Researcher: The target is a PqqD family protein from Bacillaceae: MKYAQNLFVNYRVINNTTYVVLKEDAFILDEVGQLIWKEIGDGNTLENVITSVKETYKINHSNIDHIEKDIEDFINDLLNNKLIEAIS

The starting antibody Fv, numbered sequentially along each chain, is: VH: EVQLVQSGAEVKKPGSSVKVSCKASGGIFDLLRLSWVRQAPGQGLEWMGGINALVDIINYAQKFQGRVTITADESTSTAYMELSSLRSEDTAVYYCARARLLSNVFVSWGQGTLVTVSS VL: NFMLTQPHSVSESPGKTVTISCTRSSGRSAGGYLYWYQQRPGSAPTTVIYRDGQRPSGVPDRFSGSIDSSSNSASLTISGLKTEDEADYYCQSVGDNPYTAVFGGGTKLTVL

The two are predicted to dock like this:
Amino acid sequence: MKYAQNLFVNYRVINNTTYVVLKEDAFILDEVGQLIWKEIGDGNTLENVITSVKETYKINHSNIDHIEKDIEDFINDLLNNKLIEAIS
Amino acid sequence: EVQLVQSGAEVKKPGSSVKVSCKASGGIFDLLRLSWVRQAPGQGLEWMGGINALVDIINYAQKFQGRVTITADESTSTAYMELSSLRSEDTAVYYCARARLLSNVFVSWGQGTLVTVSS
Amino acid sequence: NFMLTQPHSVSESPGKTVTISCTRSSGRSAGGYLYWYQQRPGSAPTTVIYRDGQRPSGVPDRFSGSIDSSSNSASLTISGLKTEDEADYYCQSVGDNPYTAVFGGGTKLTVL
């Protein structure tokens, strides 16, 4: 399963705060969220996105399940809010 | 699920400091967002500050800026909150709470630590 | 800085529906950043609503959340009210900084 950014979502930086905006809904992205947004791009898998986060922050494997779940939950939030779409 | 265990109740005099600990039993503290929230008797929840250990960012609520210090020890998976220049209105239950990595929703709470400030 | 305003208390009979409001005092509505917590006496808070109606495992589907951006507000709705729902309820939003949080004043729910 791959995910891609919704083409109608606008990425904005206003007063040093990063948003993704769809219609009238705005969602704030922290630094890790910005990385995930960029890694999703025009097509990527959950597995590859998780790997990119772990490599970027040099996360050791002993506690990886909580990190993977938090990333999965975030991707599900993006999907439920139509900010990204599932593609195959 | 992460389980958060806090240090025991403390009685303090005005003008002193208190340091409350919060141990993450899952051993993933350096990968979590952890906040401190207090609740005075009969009052609501009040966010004091938080740490994002993944990116080494610490934020404090303006009300507590200059009096609160939040630290973490990766090797013991333990966070600390130190509140200085204590006053009687600082009497409260102090909670640590884990937020999801990518949002500020609190999904795990410590049991709370009662700090009583009295002369 | 903004405030989240909740009614001090609400009450309703078992089996009925109650709605608890949470209104942002000023500033922009930030979609997706309003959460709800339940706190029973003597206990730590627990999460009952993620934004958009998501519920943690173990939270009954009679708990639901909604957002009204036009009035800068959100609501927690509990249908089929039970006596064990008697608790304090807090809304929470992210601040103007994604690493910060703001809590509402809390609402005491009484089930009569």
């Amino acid at each position: 399963m791959k995910y891609a950014q919704n083409l109608f979502v606008n990425y904005r930086v206003i007063n040093n705060t990063t948003y993704v905006v769809l219609k009238e809904d705005a969602f704030i992205l922290d630094e890790v969220g910005q990385l995930i947004w960029k890694e999703i791009g025009d097509g990527n898998t959950l597995e590859n996105v998780i790997t990119s986060v772990k490599e970027t922050y040099k996360i050791n494997h002993s506690n990886i399940d909580h990190i993977e779940k938090d990333i999965e939950d975030f991707i599900n939030d993006l999907l439920n809010n139509k900010l990204i779409e599932a593609i195959s | 699920e992460v389980q958060l265990v806090q240090s025991g109740a403390e009685v303090k005099k005005p003008g002193s400091s208190v340091k409350v600990s919060c141990k993450a039993s899952g051993g993933i503290f350096d990968l979590l967002r952890l906040s401190w929230v207090r609740q005075a008797p009969g009052q609501g929840l009040e966010w004091m500050g938080g740490i994002n250990a993944l990116v080494d960012i610490i934020n404090y609520a303006q009300k507590f800026q200059g009096r609160v210090t939040i630290t973490a020890d990766e090797s013991t998976s333990t966070a600390y909150m130190e509140l200085s220049s204590l006053r009687s209105e600082d009497t409260a239950v102090y909670y640590c709470a884990r937020a999801r990595l990518l949002s500020n929703v609190f999904v795990s709470w410590g049991q709370g630590t009662l700090v009583t400030v009295s002369s | 800085n903004f405030m989240l305003t909740q009614p001090h208390s609400v009450s309703e009979s078992p089996g009925k529906t109650v709605t608890i409001s949470c209104t942002r005092s000023s500033g922009r509505s930030a979609g997706g950043y309003l959460y709800w917590y339940q706190q029973r006496p003597g206990s730590a808070p627990t999460t009952v609503i993620y934004r958009d109606g998501q519920r943690p495992s173990g939270v009954p589907d009679r708990f639901s959340g909604s957002i009204d951006s036009s009035s800068n507000s959100a609501s927690l709705t509990i249908s089929g009210l039970k006596t064990e729902d008697e608790a304090d309820y807090y809304c929470q939003s992210v601040g103007d900084n994604p690493y910060t949080a703001v809590f509402g004043g809390g609402t005491k729910l009484t089930v009569l």

Modeller: All structures and binding effects here are computed, and confirming them would take experiments.

Researcher: With H: and L: marking the antibody's heavy and light chains, and target residues unprefixed, what does L:G31P do in CDR-L1?

Modeller: The starting antibody cannot be placed reliably on the target, so the glycine's contacts are unknown. Proline is predicted to be tolerated, without a gain, and is not kept. It only grazes A26.

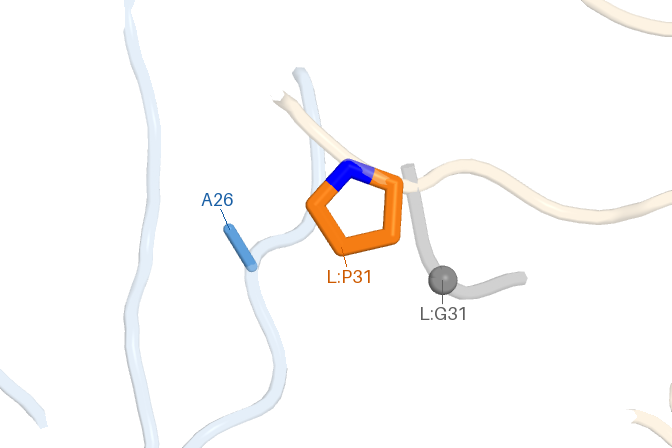
L:G31P beside A26, with the old side chain gray, the new one orange and target residues blue. Only one of the repeated predictions is pictured each time, with dashes for its possible hydrogen bonds; only those that persist from model to model count as bonds in the text.

Researcher: What about H:R98F/H:R100N in CDR-H3?

Modeller: Neither arginine has known contacts. This variant is predicted to bind worse than the start, and its placement also stays uncertain. Removing two positive charges may matter, but no contacts show why.

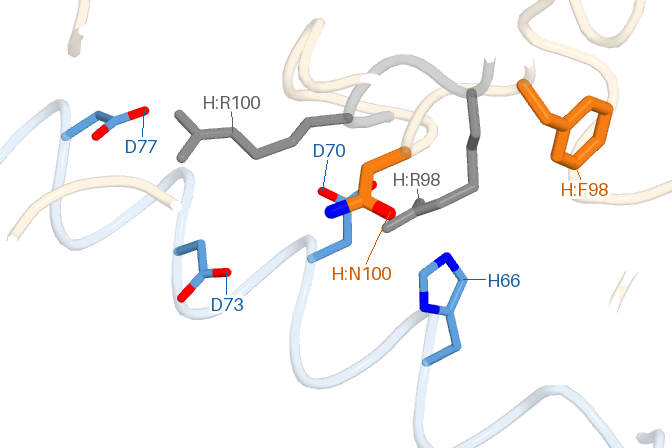
H:R98F/H:R100N with target H66, D70, D73 and D77.

Researcher: And H:R100K/L:A30N, in CDR-H3 and CDR-L1?

Modeller: Again the old contacts are unknown. The variant is predicted to bind better and becomes the parent sequence, the new basis for comparison. H:K100 lies against D70 and forms a salt bridge with D73, suiting an acidic helix, while L:N30 brushes strand residues A26, F27 and I28. Either substitution could be responsible.

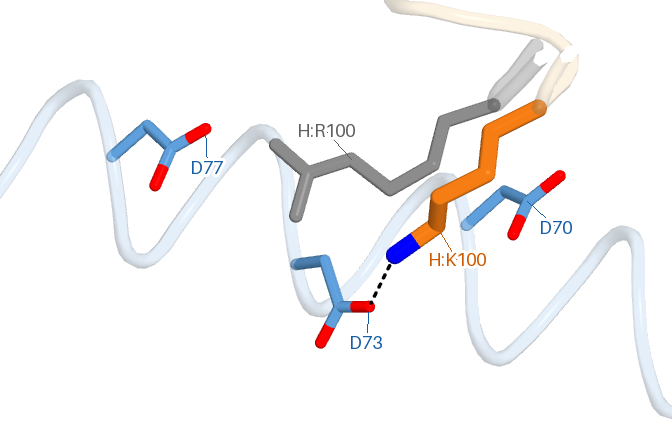
H:R100K with target D70, D73 and D77.

Researcher: How does H:V55L/L:R51N compare?

Modeller: H:V55 in CDR-H2 rests on E31 and Y57, and L:R51 in CDR-L2 makes a salt bridge with D77. Replacing both is predicted to be damaging. The complex loses its reliable arrangement, perhaps through the missing charge pair, the bulkier leucine, or both.

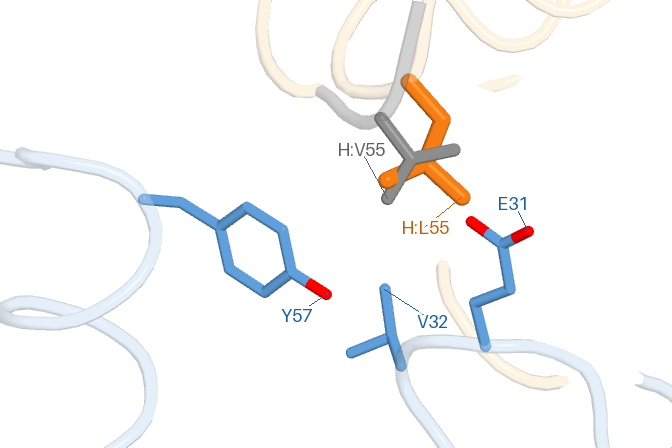
H:V55L with target E31, V32 and Y57.

Researcher: What happens with H:L54Y, also in CDR-H2?

Modeller: The leucine sits against Y57 and I59. With tyrosine, the antibody is predicted to bind far worse. No dependable placement emerges, so I can only infer that a large ring fits this hydrophobic patch poorly.

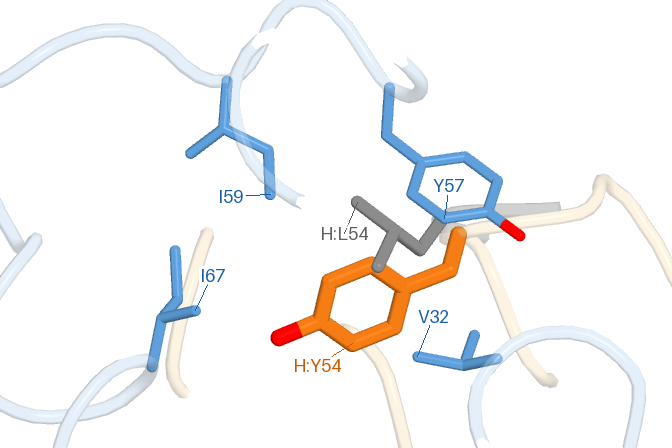
H:L54Y with target V32, Y57, I59 and I67.

Researcher: How about L:G95Q in CDR-L3?

Modeller: The glycine just skims I28. Glutamine is predicted to be severely damaging. Its contacts cannot be assigned, though the loop may lack room for a long side chain.

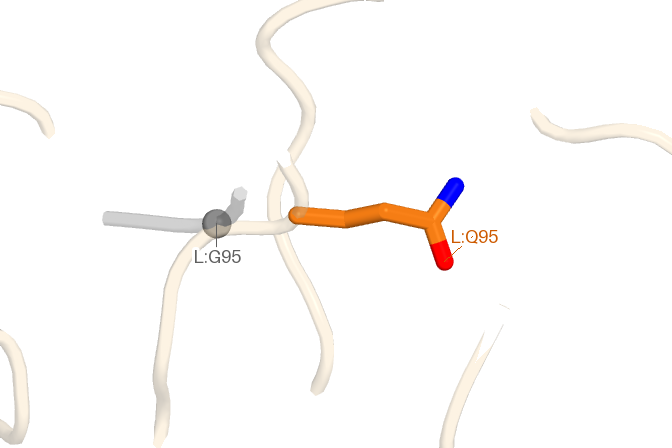
L:G95Q, with no target residue close enough to draw.

Researcher: And H:I28S in CDR-H1?

Modeller: The isoleucine has no consistent target contact. Serine is predicted to be advantageous and joins the parent sequence. It meets H61, H:D30 gains a hydrogen bond to that histidine, and H:L31 reaches I59 and H66. Meanwhile H:F29 leaves H61 and H:L32 leaves I67. A small polar residue seems to let the loop settle differently.

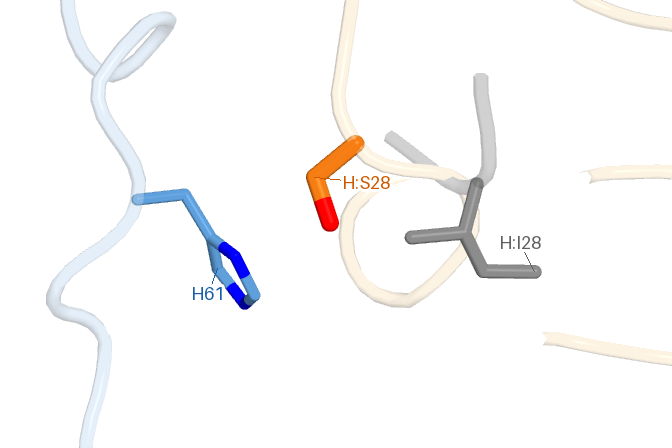
H:I28S beside target H61.

Researcher: What does H:L54Y do in this background?

Modeller: The leucine still touches Y57 and I59, and the variant is predicted to bind worse. Tyrosine keeps I59 but trades Y57 for V32 and I67. H:S28 and H:D30 lose H61, and H:L31 loses H66, suggesting that the extra bulk displaces CDR-H1.

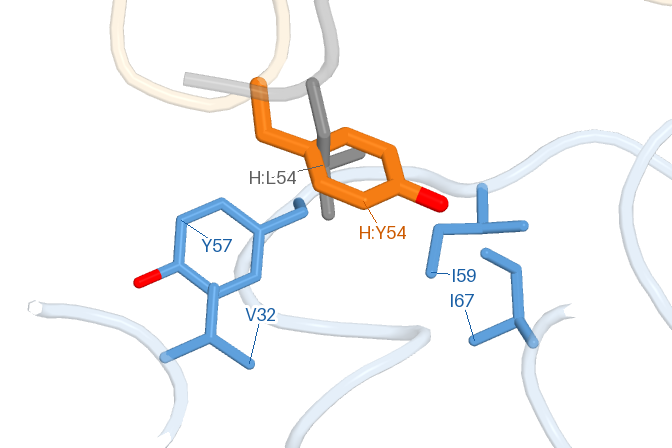
H:L54Y among target V32, Y57, I59 and I67.

Researcher: What of L:N30Q/L:Y99W?

Modeller: L:N30 touches F27 and hydrogen-bonds to the backbone of A26 and I28. L:Y99, in CDR-L3, rests on D30 and hydrogen-bonds to E31's backbone. The variant is predicted to bind worse. Glutamine only brushes A26 and F27, while tryptophan lies against D30 and E31. The lost hydrogen bonds at either site could explain it.

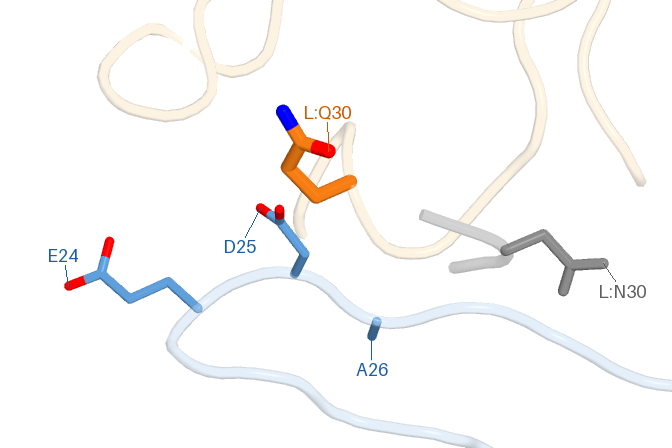
L:N30Q near target E24, D25 and A26, with the old binder overlaid on the new pose.

Researcher: And H:A53L/H:F106L, in CDR-H2 and CDR-H3?

Modeller: Neither old residue contacts the target consistently. The variant is predicted to bind better and becomes the parent sequence. Neither leucine makes lasting contact either, so the interface does not explain the gain.

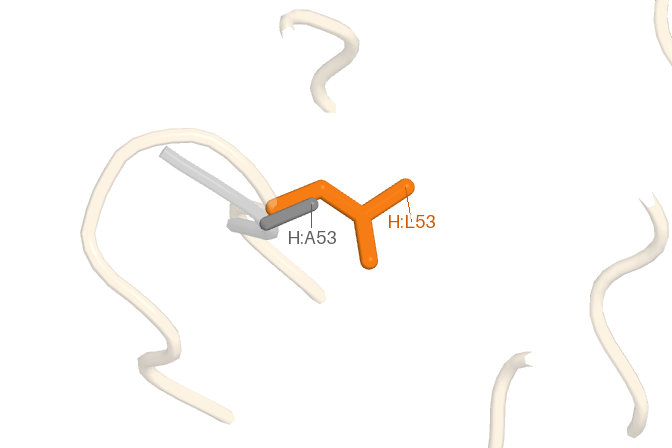
H:A53L, with no target residue within drawing range.

Researcher: What does H:N52D do in CDR-H2?

Modeller: The asparagine has no regular partner on the target. Aspartate is predicted to be advantageous and is carried forward. It finds no partner itself, but L:V94 now meets I28, so the effect may be indirect.

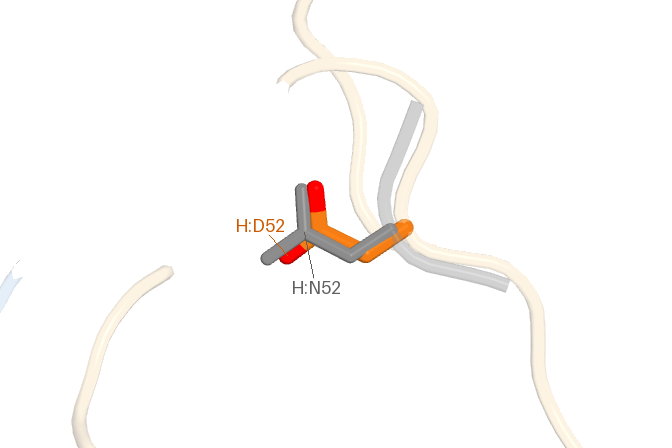
H:N52D, with no target residue near enough to show.

Researcher: How does H:L54W/L:P98E fare?

Modeller: H:L54 touches Y57 and I59, and L:P98 in CDR-L3 covers I28, L29 and D30. This variant is predicted to bind far worse. Tryptophan adds V32, V53 and I67, but H:V55 loses Y57. Glutamate drops L29 and sits beside acidic D30. Crowding and charge repulsion are both plausible.

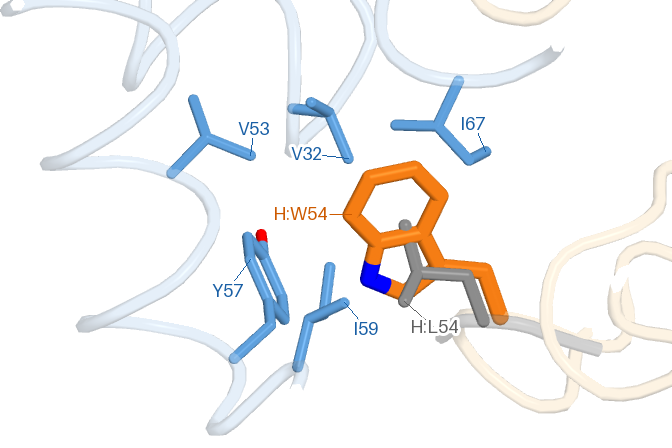
H:L54W with target V32, V53, Y57, I59 and I67.

Researcher: And L:G95A?

Modeller: The glycine still grazes I28. Alanine is predicted to be neutral and is not kept. It grazes I28 too, and the L:D96 backbone gains a hydrogen bond to T17. A methyl apparently fits where glutamine may not.

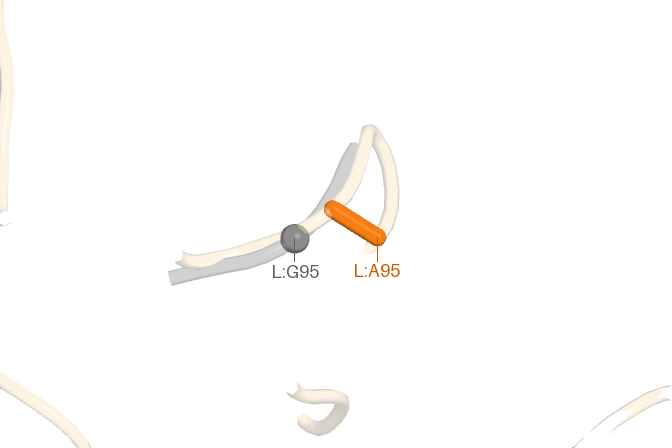
L:G95A, with no target residue close enough to show.

Researcher: What about restoring arginine with H:K100R?

Modeller: The lysine lies along D70 and forms a salt bridge with D73. The variant is predicted to bind about equally well, so lysine stays. Arginine bridges both D73 and D77, yet either positive residue seems sufficient. That hints that L:A30N drove the gain from H:R100K/L:A30N, although the background differs.

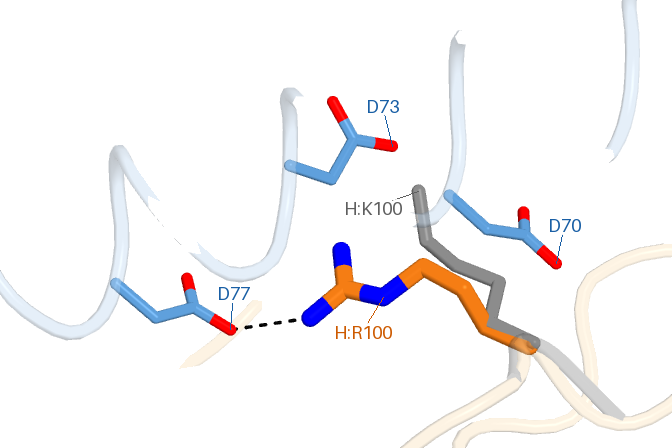
H:K100R with target D70, D73 and D77.

Researcher: What happens with H:R33E in CDR-H1?

Modeller: The arginine forms a salt bridge with D30. Reversing its charge is predicted to be damaging. Glutamate faces D30, and L:D52 also ends up near D77, so repulsion probably replaces attraction.

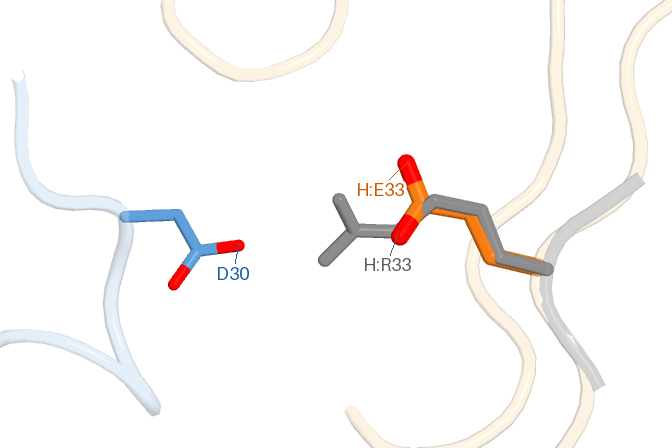
H:R33E beside target D30.

Researcher: And H:K100R/L:Y33N?

Modeller: The lysine contacts D70 and D73, and L:Y33 in CDR-L1 leans on F27. The pair is predicted to be tolerated, without a gain, and is not kept. Arginine touches both aspartates without a salt bridge, and asparagine loses F27, so that aromatic contact appears dispensable.

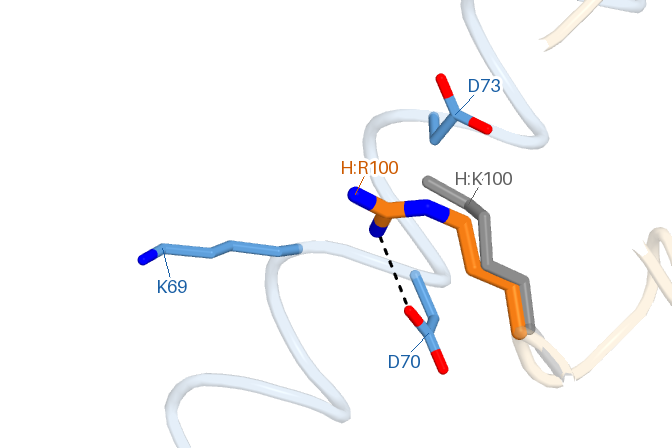
H:K100R with target K69, D70 and D73.

Researcher: Which sequence is best overall?

Modeller: The one carrying H:I28S/H:N52D/H:A53L/H:R100K/H:F106L/L:A30N, predicted to bind far better than the start and with a confidently modelled interface: VH: EVQLVQSGAEVKKPGSSVKVSCKASGGSFDLLRLSWVRQAPGQGLEWMGGIDLLVDIINYAQKFQGRVTITADESTSTAYMELSSLRSEDTAVYYCARAKLLSNVLVSWGQGTLVTVSS VL: NFMLTQPHSVSESPGKTVTISCTRSSGRSNGGYLYWYQQRPGSAPTTVIYRDGQRPSGVPDRFSGSIDSSSNSASLTISGLKTEDEADYYCQSVGDNPYTAVFGGGTKLTVL

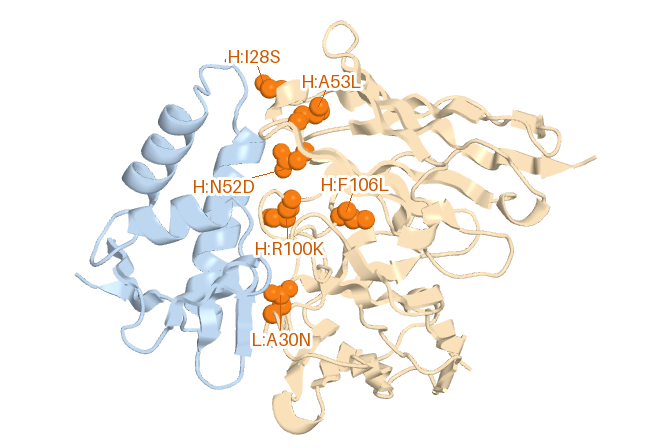
The final complex, with the target pale blue, the binder pale orange and side chains that differ from the start as orange spheres.

Researcher: What does this target want from a binder?

Modeller: The predictions favor positive side chains facing its aspartates: H:R33 at D30, H:R98 at D70, lysine or arginine at H:100 near D73, and L:R51 at D77. Aliphatic residues supply much of the packing, with H:L102 against V32, I36, I71 and F74, H:L54 and H:V55 around Y57, and L:V94 and L:P98 on I28. Small polar H:S28 and H:D30 suit the H61 loop, and L:Y99 hydrogen-bonds to E31's backbone. H:D52 is favored without lasting target contact, while L:N30, H:L53 and H:L106 are supported only through paired substitutions.

The predictions disfavor large aromatics at H:54, a long side chain at L:95, and acidic residues facing D30.